# Substitutions in a nanobody directed at a bacterial ABM domain-containing protein

The surface covered by the nanobody on its target, a bacterial ABM domain-containing protein, spanned a helical face, an acidic loop and an adjoining strand, with hydrophobic side chains lying among polar and charged ones. All structures and outcomes described here were computed, and none was measured.

Target sequence: MPENLTVIAHLRAKPGQETALRDALTALVEPTLREPGCIAYDLHVAVDEAGSFHFHEVWRGPDEHAANLQRPHLRAFLAQADDLLDGDIHVNLLRRLAPVT

Starting nanobody: QVQLVESGGSLVQPGGSLRLSCAASGRTFILYAIGWFRQAPGKEREFVAAIDLLLGTTNYADSAKGRFTLSRDNTKNTVYLQMNSLKPDDTAVYYCAALLGAEDTSRAEDYDYWGQGTQVTVSS

Computed backbone of the complex, before any changes:
Amino acid sequence: MPENLTVIAHLRAKPGQETALRDALTALVEPTLREPGCIAYDLHVAVDEAGSFHFHEVWRGPDEHAANLQRPHLRAFLAQADDLLDGDIHVNLLRRLAPVT
Amino acid sequence: QVQLVESGGSLVQPGGSLRLSCAASGRTFILYAIGWFRQAPGKEREFVAAIDLLLGTTNYADSAKGRFTLSRDNTKNTVYLQMNSLKPDDTAVYYCAALLGAEDTSRAEDYDYWGQGTQVTVSS
Repeated sequence: MPENLTVIAHLRAKPGQETALRDALTALVEPTLREPGCIAYDLHVAVDEAGSFHFHEVWRGPDEHAANLQRPHLRAFLAQADDLLDGDIHVNLLRRLAPVT
Repeated sequence: QVQLVESGGSLVQPGGSLRLSCAASGRTFILYAIGWFRQAPGKEREFVAAIDLLLGTTNYADSAKGRFTLSRDNTKNTVYLQMNSLKPDDTAVYYCAALLGAEDTSRAEDYDYWGQGTQVTVSS
């Protein structure tokens, strides 16, 4: 069986776009959780920076994560991302080594 | 969204070398695969090579394998195509293109964003 894929993504809002980015990212959560192979799709905001967001994602495999990038809701977000983001998105693809209790 | 600009196209002699650059803009560039295609006058675009930026995997057309090499500079959001042992048949406009999330990076019709192209001419 393929190993699950963990993805950590960091997105930072342009000054003045914090609420707009938050709303755009929040809108991704429910549709993404319904996608085949999505195990987790958790959105976080930094404790000390209202415009700094992280996704913690778990997918059944790389193919399912690649399919997520083609979904209409994800593509709609990416079409507006340059207007919302301060700097580049950062993405880490990870293999989990230990469970979290 | 991604905007792509190719550079480095030139006139070279057969057997020569050339490095093409694909400079990308956009905050989400790392999510894409970057492919190189070429088009000679009156012909369809032809796959040359591609690199997936998240996974680091590469795919080369048979005609490019062993002669062309992809590389990248993540600090500049730039992908390079090093072309060695150039032949007259390599004469074309070279395009870079960007694709989200596909298994097959060799199909031009699947690519979402395209550069304007850079001319490579290999003259005898």

Residues were numbered sequentially along each chain, not by an antibody scheme. In the starting model, binder CDR1 residues Arg27, Thr28 and Leu31 covered the target from Leu78 to Ile89, while CDR2 residues Leu54 and Leu55 rested on target Val91 and Leu93. In CDR3, Leu100 lay against target Leu69, Arg75 and Leu78, and Asp112 formed a salt bridge with Arg75. Each variant was built from and compared with the incumbent, the best design up to that point.

## 1. Gly101Tyr and Ala102Ser

The predicted outcome of Gly101Tyr with Ala102Ser was a loss of binding. Binder Tyr101 kept the backbone hydrogen bond to target Gln70 and added packing against Ala66 and Gln70, while Ser102 lost alanine's marginal contact with Gln70. These contacts did not explain the decline. The starting design was retained.

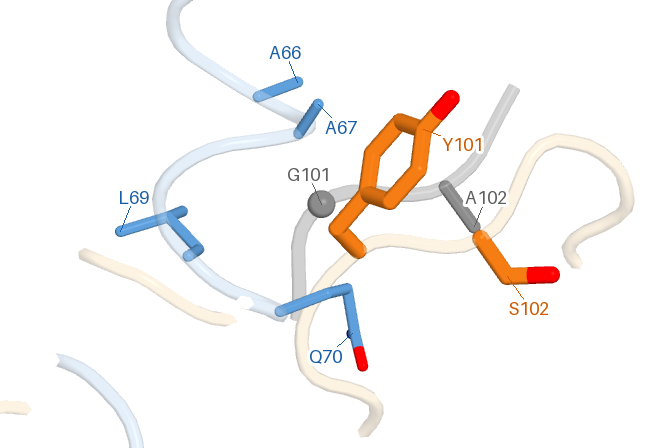
Gly101Tyr and Ala102Ser near target Ala66 and Gln70, with old side chains gray, new ones orange and target residues blue. Only one of the repeated predictions is pictured each time, with dashes for its possible hydrogen bonds; only those that persist from model to model count as bonds in the text.

## 2. Leu100Tyr and Gly101Ala

Modelled binding after Leu100Tyr and Gly101Ala deteriorated sharply. Binder Leu100 had fitted against target Leu69, Arg75 and Leu78, and Gly101 had hydrogen-bonded to Gln70, but the variant could not be placed reliably. Added bulk at either position may have crowded this helical surface.

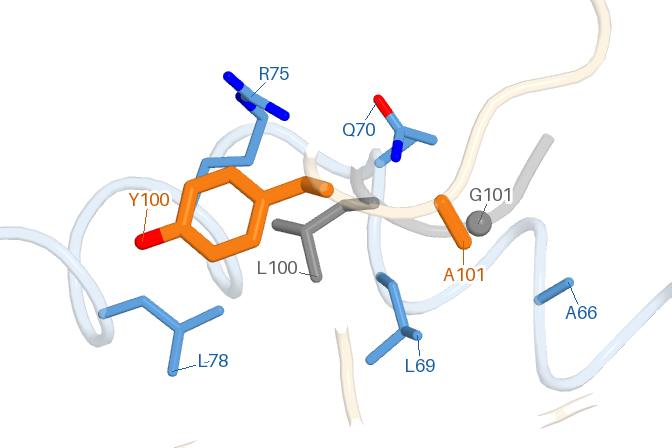
Leu100Tyr and Gly101Ala beside target Leu69, Gln70, Arg75 and Leu78.

## 3. Leu31Val, Leu55Lys, Gly101Ile and Glu103Lys

With Leu31Val, Leu55Lys, Gly101Ile and Glu103Lys, the nanobody was predicted to bind far more loosely. No dependable complex emerged. The two binder leucines had contacted target Leu78 and Leu93, and Gly101 had bonded to Gln70. Disturbing these sites plausibly outweighed any relief of the repulsion between binder Glu103 and target Asp63.

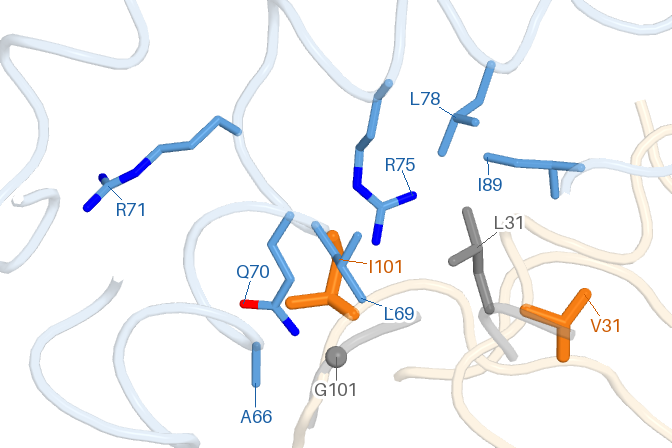
Gly101Ile and Leu31Val overlaid on the earlier pose, near target Gln70, Leu78 and Ile89.

## 4. Asp52Arg and Thr105Val

After Asp52Arg and Thr105Val, computed affinity fell below that of the incumbent. Neither original residue had engaged the target steadily. Binder Arg52 only grazed target Ala66, and Val105 stayed out of contact. Framework Asn77 lost its hydrogen bond to target Asp88, suggesting an indirect cost.

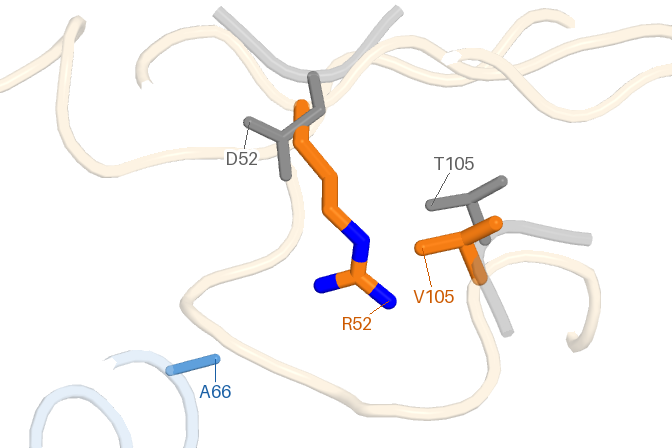
Asp52Arg and Thr105Val with target Ala66.

## 5. Leu55Tyr, Ala102Leu and Glu103Lys

For Leu55Tyr, Ala102Leu and Glu103Lys, the prediction was better binding. Where binder Leu55 had reached only target Leu93, Tyr55 also lay against Leu5 and Pro62 and hydrogen-bonded to His65, as suited a broad ring with a polar tip. Binder Leu102 settled against target Ala66, replacing alanine's faint contact with Gln70.

Binder Lys103 met target Gln70 and removed the like-charge pairing with Asp63, although the bond from binder Gly101 to Gln70 was lost. The individual contributions were not separated, and all three substitutions were carried forward.

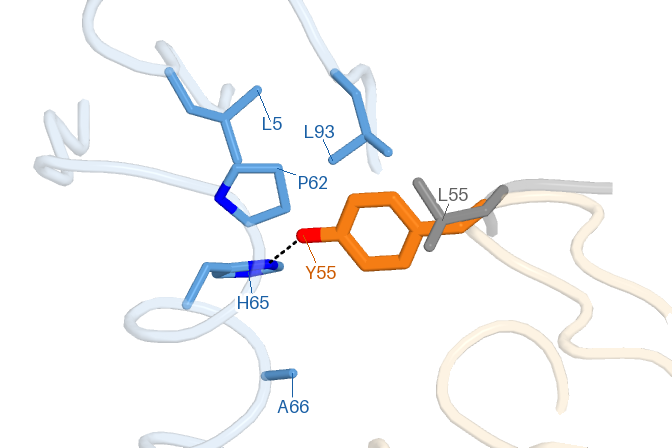
Leu55Tyr among target Leu5, Pro62, His65 and Leu93.

## 6. Gly26Asn and Tyr55Gln

The expected result of Gly26Asn with Tyr55Gln was a large loss of binding. Binder position 26 remained peripheral, whereas Gln55 merely brushed target Pro62, giving up the tyrosine's packing and its bond to His65. A polar side chain alone apparently could not replace the ring.

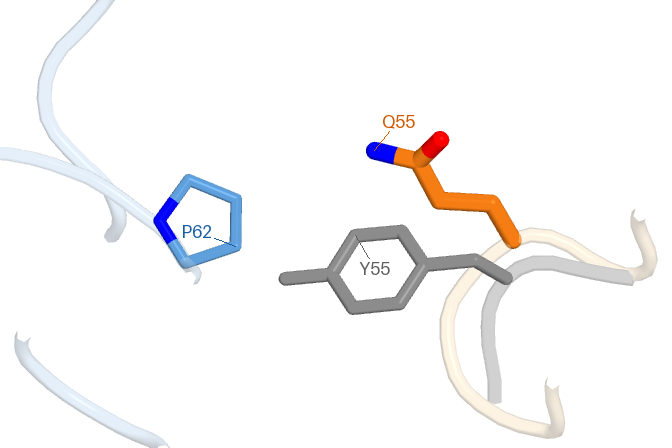
Tyr55Gln near target Pro62, with the old binder overlaid on the new pose.

## 7. Arg27Asn, Thr28Arg and Leu54Gln

Predicted binding after Arg27Asn, Thr28Arg and Leu54Gln worsened greatly, and the binder's placement became uncertain. Its Arg27 had lain along target Asp82, Leu85 and Gly87, Thr28 against Leu78 and Ile89, and Leu54 against Val91 and Leu93. Shortening the arginine while putting charged or polar groups on hydrophobic patches probably weakened several anchors together.

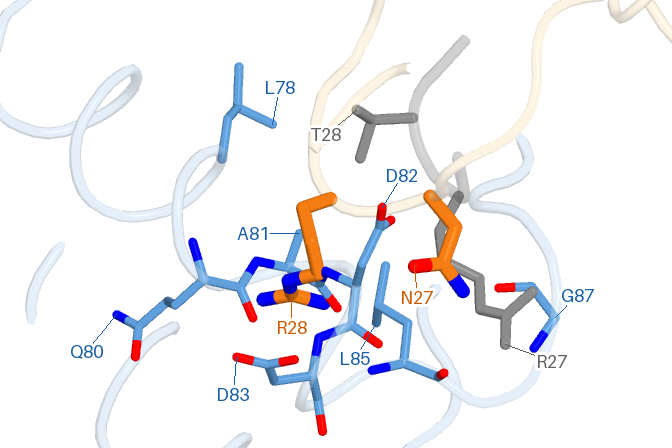
Arg27Asn and Thr28Arg overlaid on the earlier pose, near target Leu78, Asp82 and Leu85.

## 8. Gly26Val, Leu54Gly and Leu102Ile

With Gly26Val, Leu54Gly and Leu102Ile, the modelled binder held the target more loosely. Its Val26 stayed marginal, Gly54 gave up the packing against target Val91 and Leu93, and Ile102 scarcely reached Ala66. Binder Arg27 rearranged and gained a salt bridge to target Asp82, which apparently did not repay the lost hydrophobic contact.

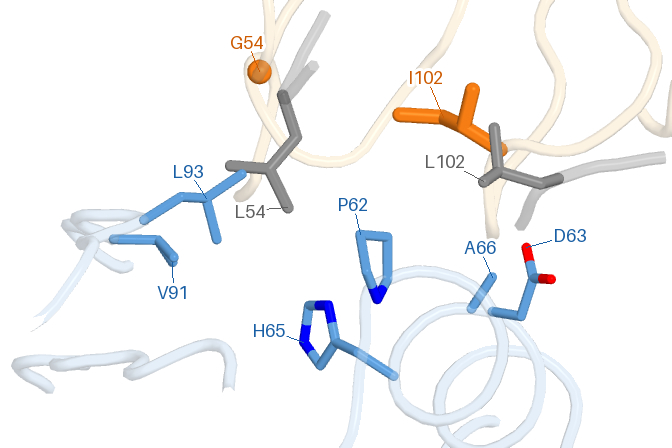
Leu54Gly and Leu102Ile with target Ala66, Val91 and Leu93.

## 9. Ile30Arg, Tyr55Phe, Leu100Glu and Leu102Val

After Ile30Arg, Tyr55Phe, Leu100Glu and Leu102Val, predicted affinity dropped steeply, with no trustworthy arrangement of the complex. Charges replaced binder Ile30, at the edge of target Ile89 and Val91, and Leu100, against target Leu69 and Leu78. Binder Phe55 lacked the hydroxyl for bonding to target His65, and Val102 had less reach toward Ala66. Any of these could have contributed.

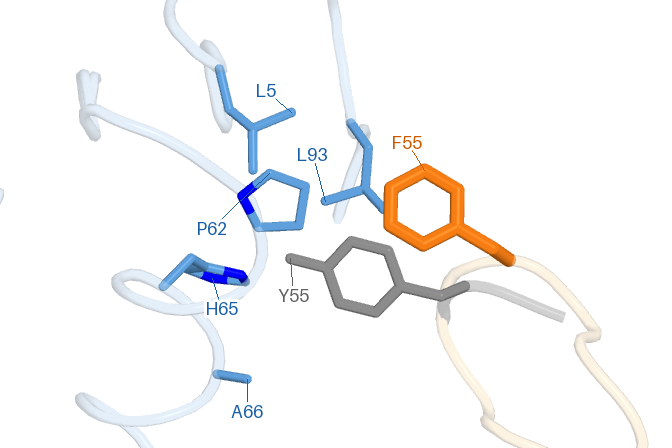
Tyr55Phe overlaid on the earlier pose, near target Pro62, His65 and Leu93.

## 10. Gly26Trp and Leu54Phe

For Gly26Trp with Leu54Phe, the expectation was worse binding. Binder Trp26, like glycine, only skimmed target Asp82 and Asp88. Binder Phe54 kept target Val91 and Leu93 and added His65, while its neighbor Tyr55 left target Leu5 and bonded to the Pro62 backbone. The contacts offered no clear reason for the loss.

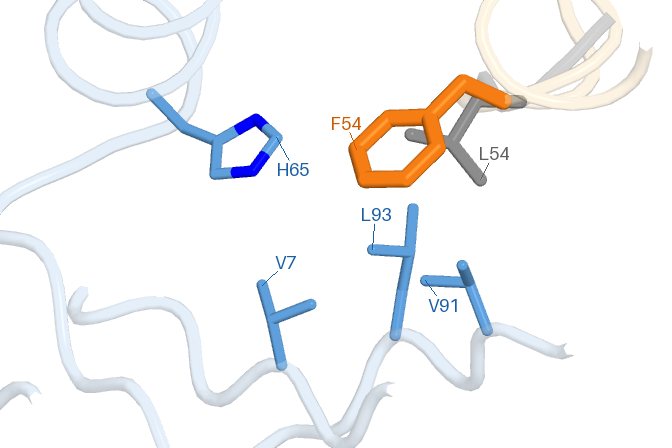
Leu54Phe beside target Val7, His65, Val91 and Leu93.

## 11. Phe29Tyr, Tyr55Leu, Leu102Ala and Lys103Arg

The computed outcome of Phe29Tyr, Tyr55Leu, Leu102Ala and Lys103Arg was a severe loss of binding, without a well-defined complex. The reversions removed binder side chains that had engaged target Pro62, His65 and Ala66. Yet the starting design had docked with Leu55 and Ala102, so Tyr29 or Arg103 probably added to the damage, even though Phe29 had made no lasting target contact.

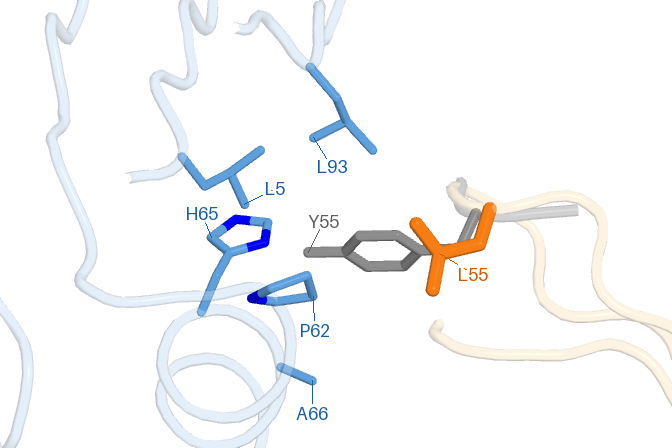
Tyr55Leu overlaid on the earlier pose, near target Pro62, His65 and Leu93.

## 12. Leu99Thr and Leu100Val

Modelled binding after Leu99Thr and Leu100Val improved. Binder Thr99 came just within reach of target Arg75. The smaller Val100 kept target Leu69 and a backbone hydrogen bond to Gln70 but released Arg75 and Leu78. Binder Leu31 and Tyr55 also lost contact with target Leu78 and Leu5, respectively, so the contacts left the gain unexplained. Both substitutions were carried forward.

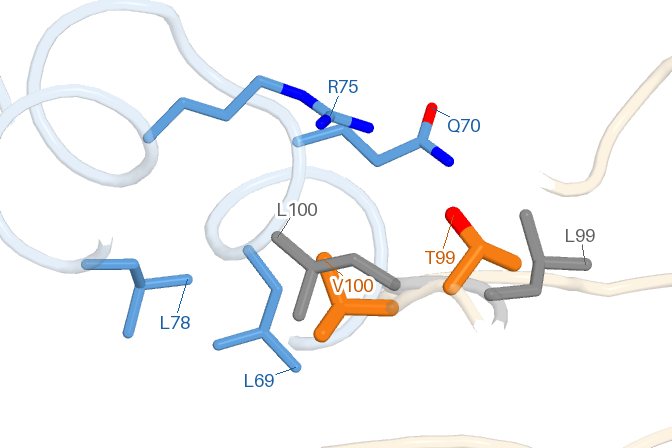
Leu100Val and Leu99Thr with target Leu69, Gln70, Arg75 and Leu78.

## 13. Leu31Val and Tyr55Arg

With Leu31Val and Tyr55Arg, the nanobody was expected to bind much more loosely, and its position was unresolved. Binder Leu31 had rested on target Ile89, and Tyr55 on Pro62 and Leu93 while bonding to His65. A flexible, charged arginine seemed a poor match for that largely nonpolar site, although the shorter Val31 may also have mattered.

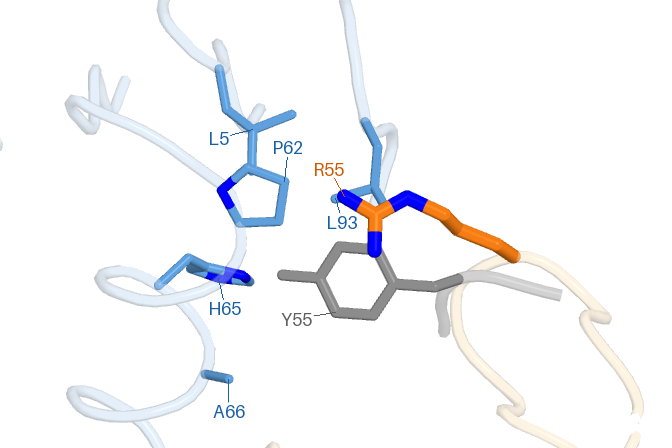
Tyr55Arg overlaid on the earlier pose, near target Pro62, His65 and Leu93.

## 14. Thr28Met, Ile30Trp and Tyr55Thr

After Thr28Met, Ile30Trp and Tyr55Thr, computed affinity lay far below the incumbent's, and no reliable binding mode was found. Binder Thr28 had contacted target Leu78 and Ile89, with Ile30 just reaching Ile89 and Val91. Larger residues may have crowded this region, while Thr55 was probably too short to span the tyrosine's site.

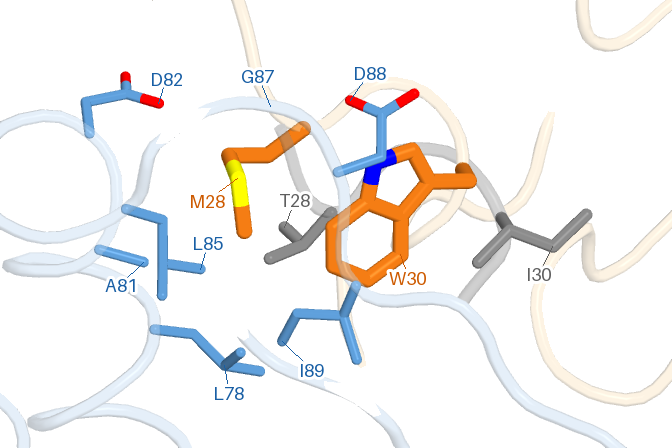
Thr28Met and Ile30Trp near target Leu78, Asp88 and Ile89.

## 15. Thr28Asn, Ala33Ser, Asp52Arg and Arg107Gly

For Thr28Asn, Ala33Ser, Asp52Arg and Arg107Gly, the prediction was stronger binding. Binder Asn28 gave up threonine's contact with target Leu78 and lay against Asp88 and Ile89, bonding to Asp88 through its backbone and to the Ile89 backbone through its amide. Binder Arg52, unlike the aspartate it replaced, reached the target and formed a salt bridge with Asp63. Ser33 and Gly107 remained off the interface.

Binder Arg27 exchanged its backbone bonds to target Asp82 and Ile89 for a bond to Gly87, and Tyr55 engaged target His65 and Ala66 more fully. Arg52 had formed no such bridge in variant 4, so its value probably depended on context. All four substitutions were carried forward.

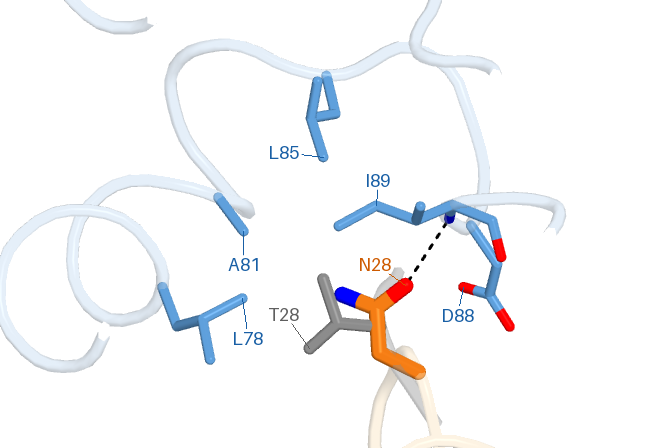
Thr28Asn beside target Leu78, Asp88 and Ile89.

## 16. Asn28Ile and Leu102His

The predicted result of Asn28Ile with Leu102His was a large loss of binding. Binder Ile28 rested on target Leu78 and Ile89 without the asparagine's hydrogen bonds. Binder His102 lost leucine's backbone bond to target Ala66 and only grazed Gln70. The bridge from binder Arg52 to target Asp63 also disappeared, suggesting a shift across the interface.

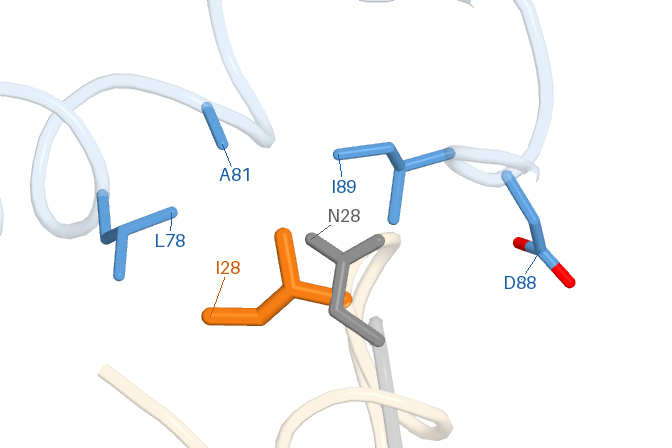
Asn28Ile with target Leu78, Ala81, Asp88 and Ile89.

## 17. Asn28Asp, Tyr55Arg and Leu102Val

Computed binding after Asn28Asp, Tyr55Arg and Leu102Val deteriorated severely, leaving no credible docking. In the incumbent's geometry, binder Asp28 would have faced target Asp88 with a like charge and no side-chain donor for the Ile89 backbone. The other substitutions replaced residues bonded to target His65 and Ala66, so no single cause could be assigned.

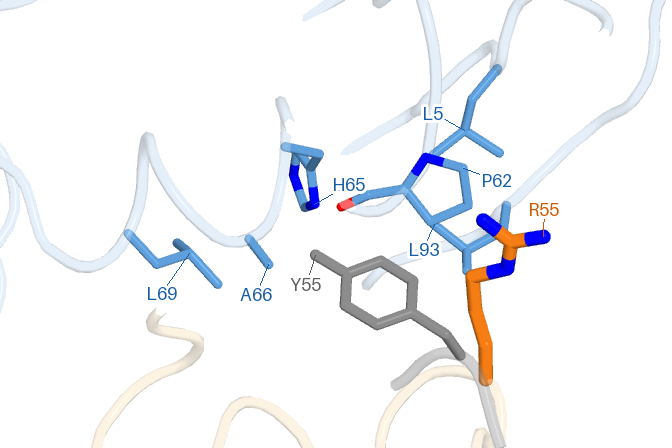
Tyr55Arg overlaid on the earlier pose, near target His65, Ala66 and Leu93.

## 18. Asn28Thr, Ser33Thr and Lys103Gly

With Asn28Thr, Ser33Thr and Lys103Gly, the nanobody was predicted to bind more loosely. Binder Thr28 returned to target Leu78 and Ile89 without the asparagine's hydrogen bonds, Thr33 stayed off the interface, and Gly103 lost lysine's contact with target Asp63. As in variant 16, binder Arg27 regained its earlier backbone bonds and Arg52 lost its bridge, suggesting that Asn28 helped set the binder's orientation.

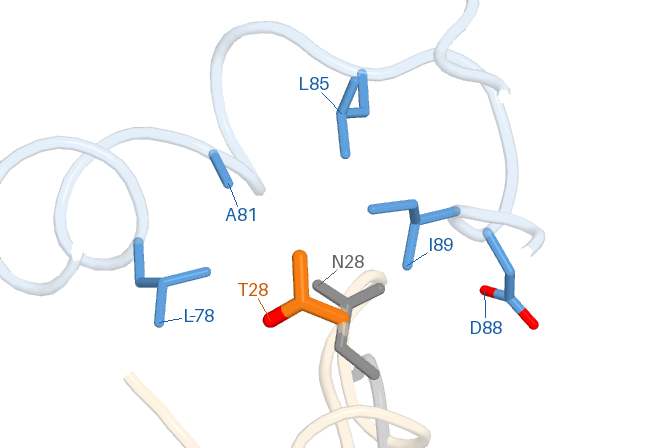
Asn28Thr beside target Leu78, Asp88 and Ile89.

## The resulting design and the target's preferences

Variant 15 was the best design overall, with a confidently modelled interface and far better predicted binding than the starting nanobody. It combined the substitutions of variants 5, 12 and 15.

Final sequence: QVQLVESGGSLVQPGGSLRLSCAASGRNFILYSIGWFRQAPGKEREFVAAIRLLYGTTNYADSAKGRFTLSRDNTKNTVYLQMNSLKPDDTAVYYCAATVGLKDTSGAEDYDYWGQGTQVTVSS

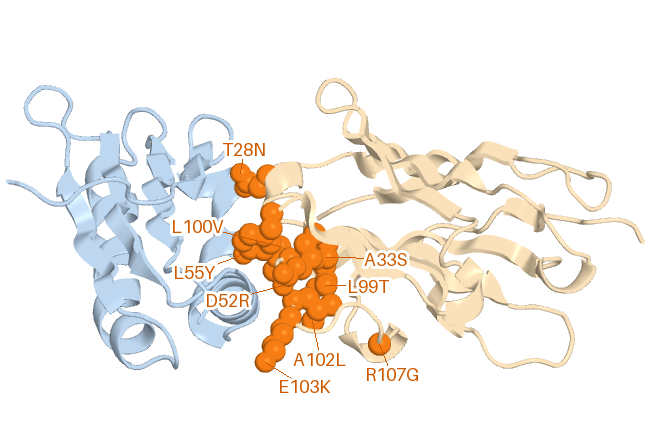
The final complex, with the target pale blue, the binder pale orange and side chains differing from the start as orange spheres.

The predictions favored a hydrophobic center held in place by hydrogen bonds. In CDR2, this meant leucine at 54 over target Val91 and Leu93, and tyrosine at 55, whose ring and hydroxyl suited the site around target Pro62, His65, Ala66 and Leu93. In CDR3, it meant a compact aliphatic residue at 100 against target Leu69 and Leu78, with binder Thr99 bonding to target Gln70 and Leu102 to the Ala66 backbone.

Around this center, the models favored complementary polar groups. Binder Asn28 supplied an amide for the target loop, Arg27 paired with target Asp82, Arg52 and Lys103 faced target Asp63, and Asp112 paired with target Arg75.

The predictions disfavored variants that replaced binder Tyr55 or Asn28, enlarged Gly101, changed the size or polarity of Leu54, or placed charge against hydrophobic patches. Because substitutions always came in groups, these preferences remained inferences, and additional contact did not by itself mean better predicted binding.